# Shaping a nanobody against a bacterial DUF4242 protein

An aspartate juts from a helix of the target, a bacterial DUF4242 domain-containing protein, placing a negative charge in a site that also takes in the edge of a neighbouring strand. The binder is a 124-residue nanobody. Every structure and binding effect described here is computed, and none has been measured.

Target sequence: MAQDGLQTFVIERPIPGVGSFPLARKEGISRASNAAIAQMEGKVEWVHSYLTEVGTVCIYRATDEGQIADHAQLAGAPLGPITAVDRVLPD

Starting nanobody: QVQLVESGGGLVQAGDSLRLACAASGITSSIYAMGWFRQAPGKEREYIARIRRSDGSTYYADSVKGRYTISRDNAKNTAYLQMNSLKPEDTANYYCAATTLRRVGGTYYASQYWGQGTQVTVSS

Folding the sequences together gives this model.
Amino acid sequence: MAQDGLQTFVIERPIPGVGSFPLARKEGISRASNAAIAQMEGKVEWVHSYLTEVGTVCIYRATDEGQIADHAQLAGAPLGPITAVDRVLPD
Amino acid sequence: QVQLVESGGGLVQAGDSLRLACAASGITSSIYAMGWFRQAPGKEREYIARIRRSDGSTYYADSVKGRYTISRDNAKNTAYLQMNSLKPEDTANYYCAATTLRRVGGTYYASQYWGQGTQVTVSS
């Protein structure tokens, strides 16, 4: 949990075959997401995404889970489960 | 499950105002936010306004900021879009949208719902 008031969330998005999309198509997804984030006044921050053959697993930071849902609607992105991160396993 | 019914569209002249309404029914207690999109012929759909149920916070696209106001009657699960100083470029089909959130343990599940749209035409 960061001291900036943002929580970390794990988001699953069902996008079949996204791991094998051409680079230009992957970049288009990123652009749509980033455009949406720019309109959200710092309430949502992208950390990174893992792309698989069934979809993405995205790590975001946001003021609450509703901002994750708002981001998806604004970006036109599919949205699966949103899981709040309570703790990080210590090293 | 949520159903959305829009009303209030029509033909107006530039400079006029219109008020759209969107009534939600079904399992409305799970609604997190309600909002509006619009789509003009040949253009991509634009998310123009949103209001959050919990605190009433709002979002507006730059294209409508200052001219449109979204509001909500939580008791009626109805969102309103007041559109002032309308311009011909505001001509579009306006769609109501709702986002629900359901929590199971530490995980949230969201669903998105859409109305059928109501046409707004602004003549010069």

Numbering runs sequentially along each chain and follows no antibody scheme. The aspartate is the target's D70, which starts out in a salt bridge with the binder's R50. The binder's CDR1, CDR2 and framework meet the helix, while CDR3 pairs its backbone with the target's strand at I82 and A84. Each variant is made from the current lead, the best design so far, and compared with it.

## Y109→I

Q: The binder's Y109, in CDR3, rests against the target's P81. What does isoleucine do here?

A: The variant is predicted to bind far worse, and its placement on the target is too uncertain to read contacts from. Aromatic rings stack well on proline, so losing that fit is a plausible cause.

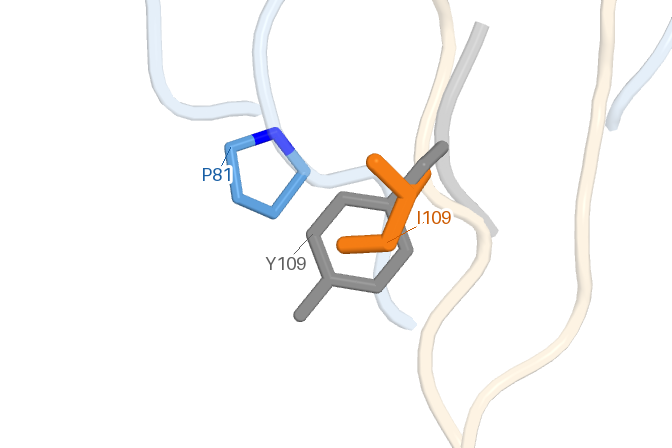
Y109→I beside the target's P81, with the old side chain gray, the new one orange and the target blue. Only one of the repeated predictions is pictured each time, with dashes for its possible hydrogen bonds; the text counts only contacts that most of the models share.

## S54→D

Q: The binder's S54, in CDR2, makes no consistent contact with the target. What follows from a swap to aspartate?

A: Predicted binding is greatly improved, and D54 is carried forward in the current lead. The aspartate finds no steady partner either, so the contacts do not explain the gain.

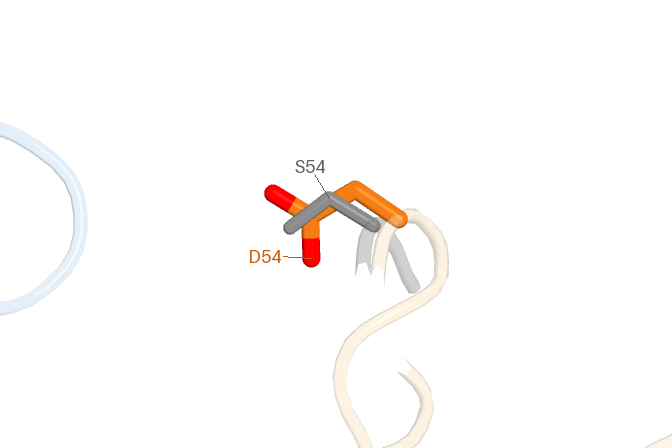
S54→D, with no target residue near enough to draw.

## R50→Y

Q: The binder's R50, in CDR2, lies against the target's D70 and pairs with its charge. How does tyrosine compare?

A: It is strongly disfavored by the calculation. Y50 hydrogen-bonds to D70 and touches both it and the target's Q73, while the binder's Y59 loses its hydrogen bond to the target's Q39. A neutral hydroxyl is probably a poor substitute for a positive charge beside this carboxylate.

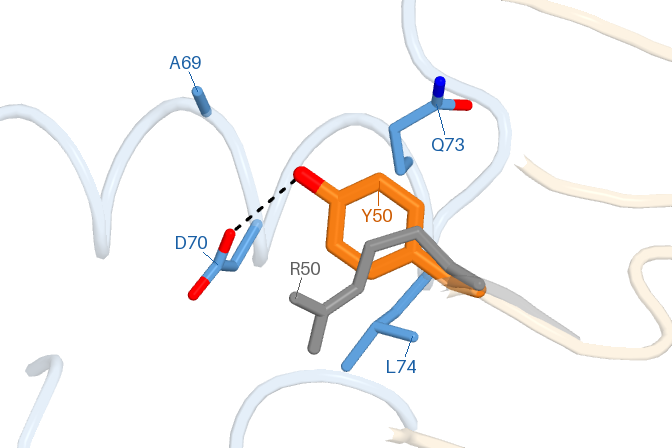
R50→Y among the target's A69, D70, Q73 and L74, with the old binder laid onto the new pose.

## T99→L

Q: The binder's T99, in CDR3, only grazes the target's A69 and Q73. What happens with leucine?

A: The swap is predicted to weaken binding. L99 does settle against A69, but that contact may not repay the added bulk and the loss of a hydroxyl near polar Q73.

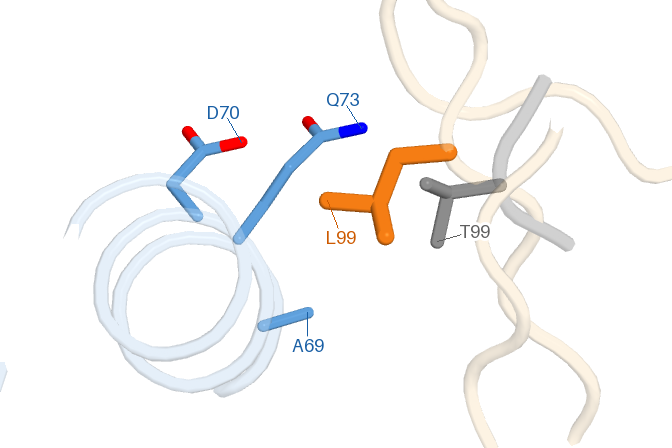
T99→L near the target's A69, D70 and Q73.

## Y108→N

Q: The binder's Y108, in CDR3, leans on the target's E65 and shares a backbone hydrogen bond with the target's I82. How does asparagine fare?

A: Predicted binding is sharply reduced. N108 keeps both contacts and even adds a hydrogen bond to E65. The likely cost is the loss of a broad, largely nonpolar side chain that suits an extended backbone.

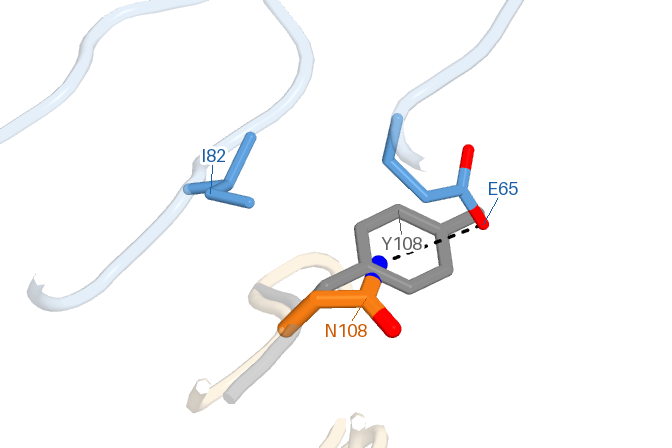
Y108→N beside the target's E65 and I82.

## Y108→Q

Q: Glutamine is one carbon longer than asparagine. What if it replaces the binder's Y108 against the target's E65 and I82?

A: This variant is also predicted to bind far worse. The E65 contact and the backbone bond to I82 survive, which suggests that extra reach does not make a flexible, polar amide a substitute for the ring.

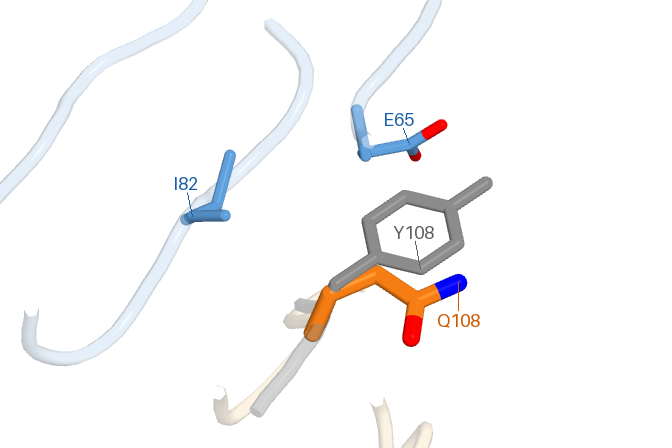
Y108→Q with the target's E65 and I82.

## Y108→I

Q: And if the binder's Y108, with those same contacts to the target's E65 and I82, becomes isoleucine?

A: Predicted binding is essentially unchanged, so tyrosine stays. I108 keeps both contacts and also nestles against I82. The binder's R103 gains a salt bridge to E65, while its G106 and T107 lose hydrogen bonds to the target's A84 and T83. Isoleucine may cope because it is nonpolar and β-branched, a shape that favors strands.

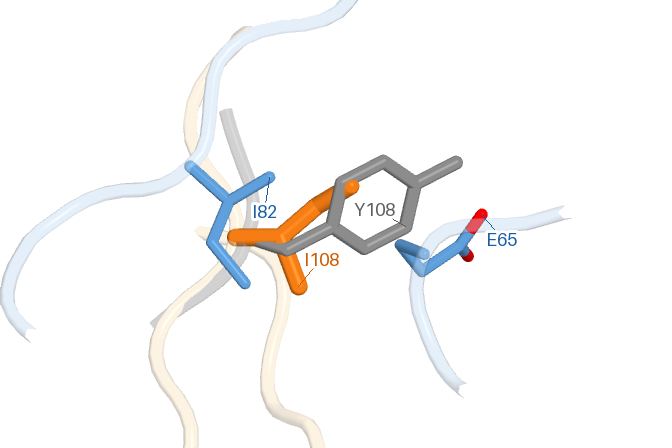
Y108→I next to the target's E65 and I82.

## Y32→H

Q: In the current lead, Y32 of CDR1 touches the target's G66 and D70, hydrogen-bonding to D70 and to the backbone of G66. What does histidine change?

A: It is predicted to strengthen binding, and H32 joins D54 in the current lead. All those contacts persist, and the binder's R52 gains a salt bridge to D70, though its Q112 leaves the target's Q73. The smaller ring may give R52 room to reach the aspartate.

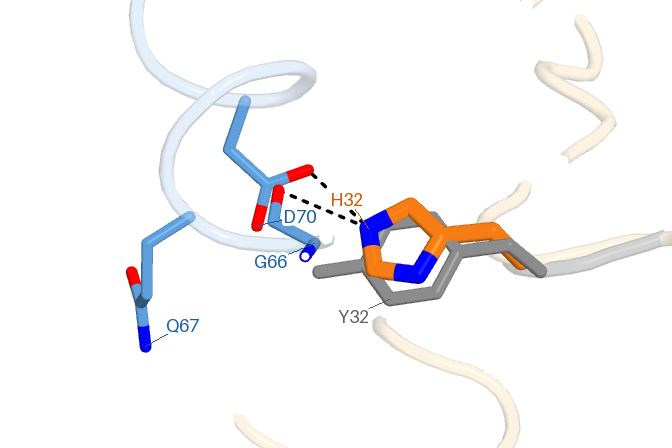
Y32→H beside the target's G66, Q67 and D70.

## Y59→S and Y108→K

Q: The binder's Y59, in CDR2, covers the target's Q39 and L74, while Y108 of CDR3 meets the target's E65 and I82. What if they become serine and lysine, respectively?

A: The pair is heavily disfavored by the calculation, and no reliable bound arrangement emerges. Removing two rings probably strips away too much packing, but the loss cannot be assigned to either swap alone.

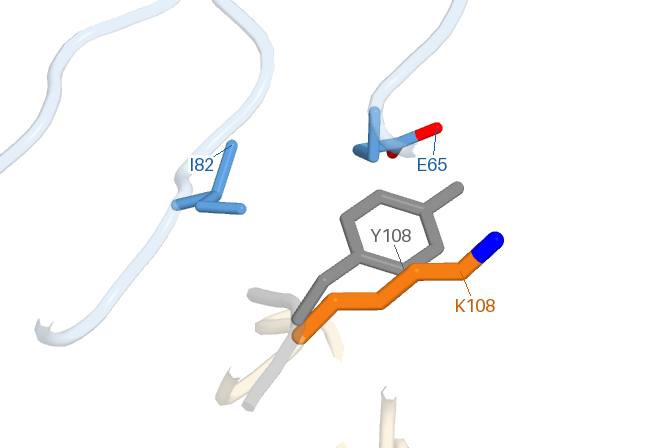
Y108→K near the target's E65 and I82.

## R52→Y

Q: The binder's R52, in CDR2, now forms salt bridges with the target's D64 and D70. What is the effect of tyrosine?

A: Predicted binding is greatly reduced. Y52 touches D70 and hydrogen-bonds to it, but both salt bridges are gone. New contacts from the binder's T99 and Q112 to the helix apparently cannot replace a positive charge between two acids.

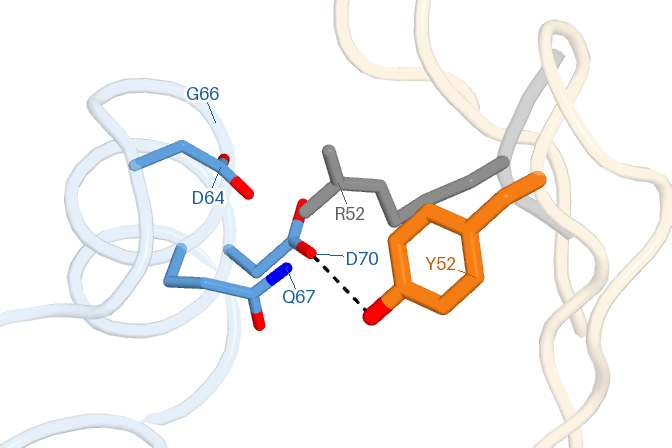
R52→Y among the target's D64, G66, Q67 and D70.

## G106→H

Q: The binder's G106, in CDR3, hydrogen-bonds to the target's A84, backbone to backbone. What comes of placing histidine there?

A: The calculation has no clear preference, and glycine stays. H106 keeps the backbone bond and adds a hydrogen bond to the target's D86, while the binder's R50 loses its packing against the target's D70. These changes may offset each other.

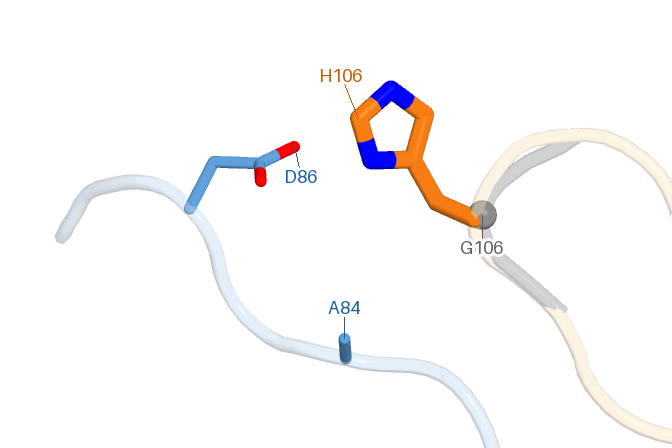
G106→H beside the target's A84 and D86.

## Y108→F

Q: Phenylalanine removes only the hydroxyl from the binder's Y108, which contacts the target's E65 and I82. How does the design respond?

A: It is predicted to bind about equally well, and the swap is not kept. F108 retains both contacts and adds packing against I82, while the binder's R50 sits less closely on the target's D70. The hydroxyl appears dispensable.

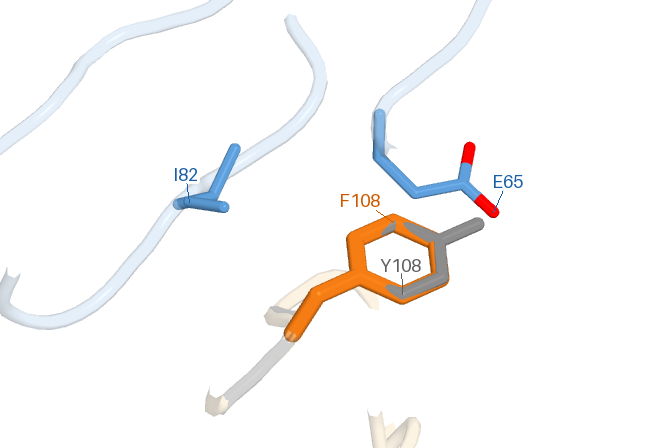
Y108→F with the target's E65 and I82.

## A33→Y

Q: The binder's A33, in CDR1, just brushes the target's D70. What does tyrosine bring?

A: This swap is predicted to weaken binding greatly. Y33 presses against D70, and the binder's H32 loses its own packing there. The large ring probably crowds the polar groups already arranged around the aspartate.

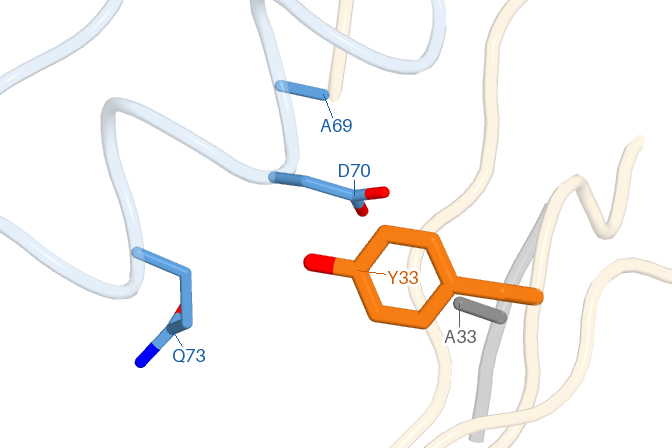
A33→Y near the target's A69, D70 and Q73.

## H32→R

Q: The binder's H32 touches and hydrogen-bonds to the target's G66 and D70. How does arginine do in its place?

A: The calculation strongly disfavors it. R32 forms a salt bridge with D70 and still touches G66, but the hydrogen bond to the G66 backbone disappears, as does the one between the binder's G106 and the target's A84. With two binder arginines already at D70, fit likely matters more than another charge.

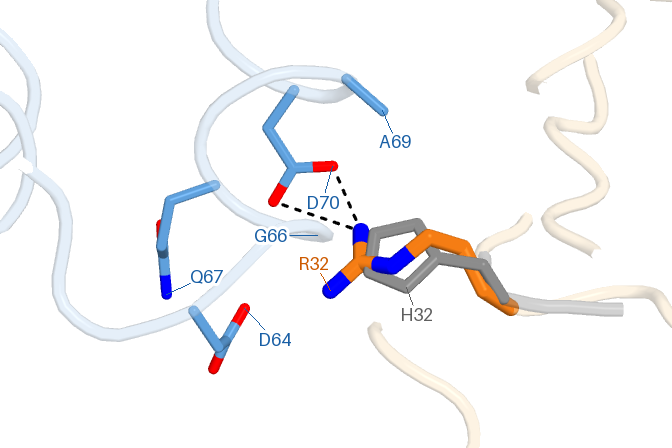
H32→R among the target's D64, G66, Q67, A69 and D70.

## H32→S

Q: Suppose the binder's H32, bonded to the target's G66 and D70, becomes serine instead. What then?

A: The variant is predicted to bind much worse. S32 has no lasting contact with the target, and the binder's Y47 and Y59 lose packing on the target's Q73 and L74, respectively. Serine seems too short to span G66 and D70 as a ring can.

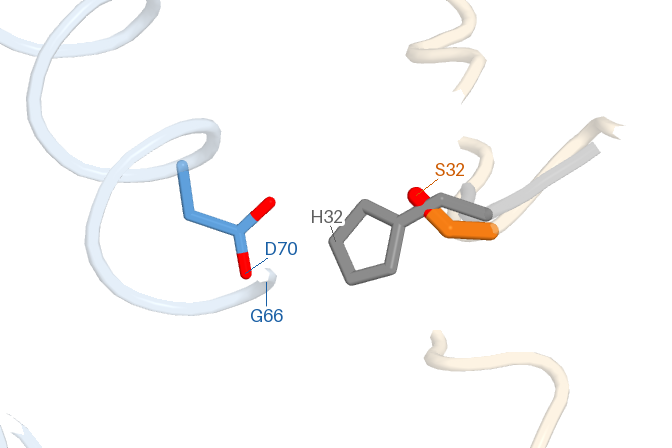
H32→S with the target's G66 and D70.

## Y59→F

Q: The binder's Y59 lies across the target's Q39 and L74. What results from a swap to phenylalanine?

A: Predicted binding is about the same, and the current lead stands. F59 covers both residues, suggesting that the ring does most of the work. Elsewhere, the target's D70 loses packing from the binder's H32 and its salt bridge with R52, while the binder's Q112 regains the target's Q73.

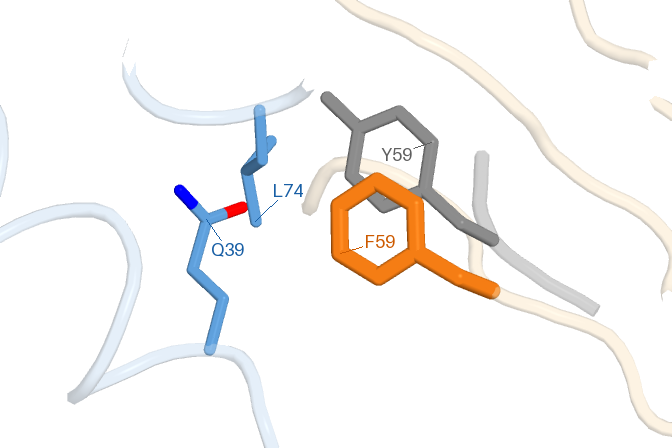
Y59→F beside the target's Q39 and L74.

## G106→F and A110→P

Q: In the binder's CDR3, G106 bonds to the backbone of the target's A84, and A110 touches the target's L79. What happens with phenylalanine at 106 and proline at 110?

A: The pair is favored by the calculation, and both swaps enter the current lead. F106 keeps the backbone bond, and P110 reaches the target's G80 as well as L79, although the binder's H32 and R50 lose packing on the target's D70. Replacing glycine and adding proline could each stiffen the loop, but neither swap can be credited alone.

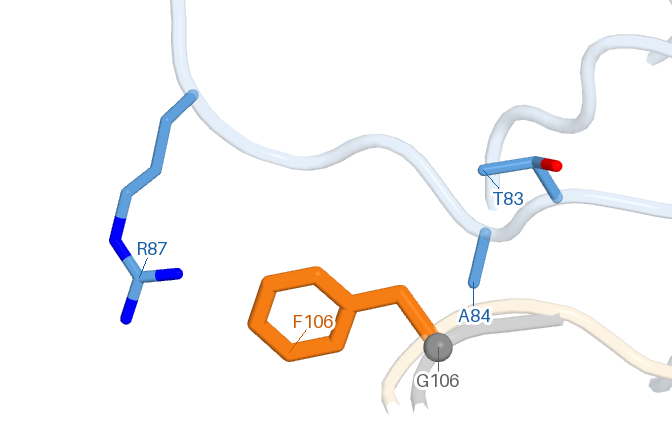
G106→F near the target's T83, A84 and R87.

## Y108→L

Q: In this altered loop, the binder's Y108 still meets the target's E65 and I82. How does leucine perform?

A: It is predicted to bind far worse. L108 keeps both contacts, but the binder's L101 comes away from E65 and its F37 from the target's Q73, even as its R103 and T99 gain polar contacts. Being nonpolar is apparently not enough, perhaps because leucine has neither a flat ring nor isoleucine's β-branch.

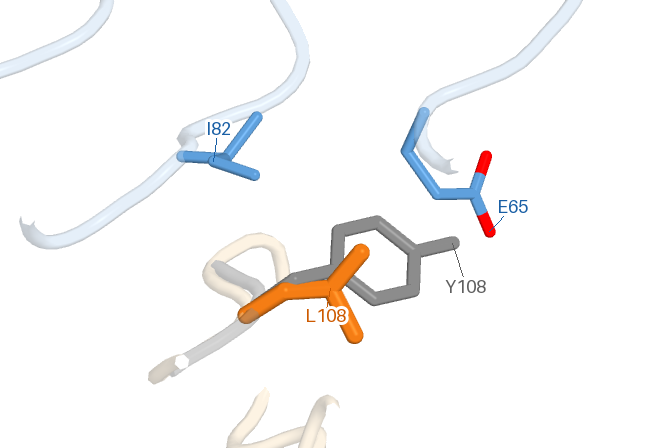
Y108→L beside the target's E65 and I82.

## Y108→W

Q: What if tryptophan takes over from the binder's Y108, against the target's E65 and I82?

A: Predicted binding hardly changes, and tyrosine is retained. W108 keeps the backbone bond, hydrogen-bonds to E65 and spreads over the target's E65, I82 and A84. An aromatic ring seems sufficient here, with no evident reward for extra surface.

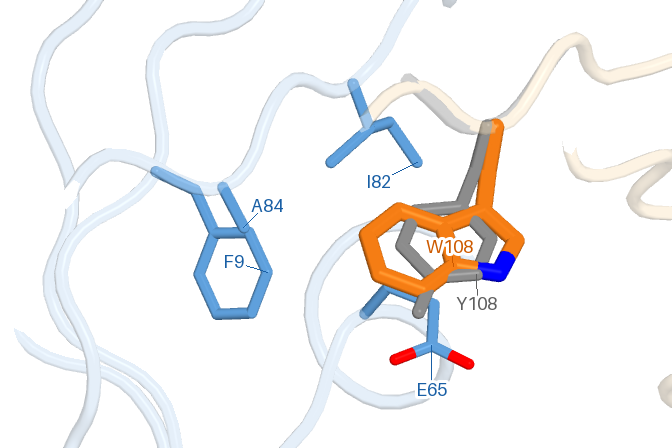
Y108→W among the target's F9, E65, I82 and A84.

## The resulting design: Y32→H, S54→D, G106→F and A110→P

The best design overall carries these four swaps. It is predicted to bind far better than the starting nanobody, and its interface is modelled with confidence.

Final sequence: QVQLVESGGGLVQAGDSLRLACAASGITSSIHAMGWFRQAPGKEREYIARIRRDDGSTYYADSVKGRYTISRDNAKNTAYLQMNSLKPEDTANYYCAATTLRRVGFTYYPSQYWGQGTQVTVSS

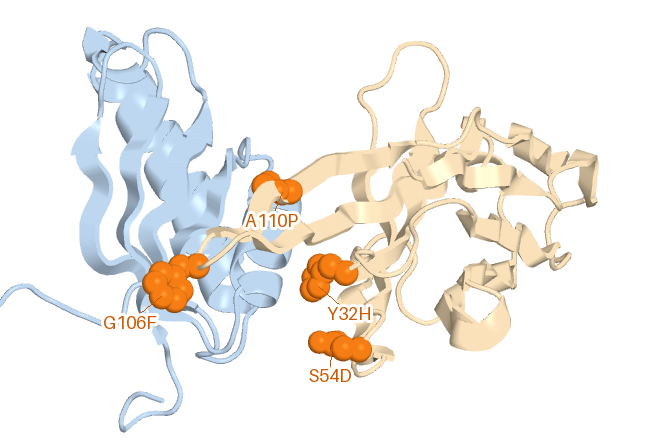
The whole final complex, with the target pale blue, the binder pale orange and the side chains that differ from the start as orange spheres.

## What this target wants from a binder

At the acidic patch formed by the target's D64 and D70, the predictions favor arginines at binder positions 50 and 52. Beside them they favor a compact hydrogen-bonding ring, histidine, at 32 and a small residue at 33. Farther along the helix, the binder's aromatic F37, Y47 and Y59 cover the target's Q73 and L74, and phenylalanine serves about as well at 59.

Along the target's strand, the predictions favor a CDR3 that pairs through its backbone at 106 and 108, with an aromatic residue or isoleucine at 108 and tyrosine at 109 against the target's P81. The binder's F106 and P110 are favored as a pair. Its D54 is strongly favored too, for reasons the contacts leave open, even though it ends up near the like charge of the target's D64.

The calculations argue against tyrosine at binder positions 33, 50 or 52, arginine or serine at 32, leucine at 99, isoleucine at 109, and amides or leucine at 108. Several of those swaps add a contact and still reduce predicted binding, so a new interaction has to be weighed against the charge, shape and neighbouring contacts it displaces.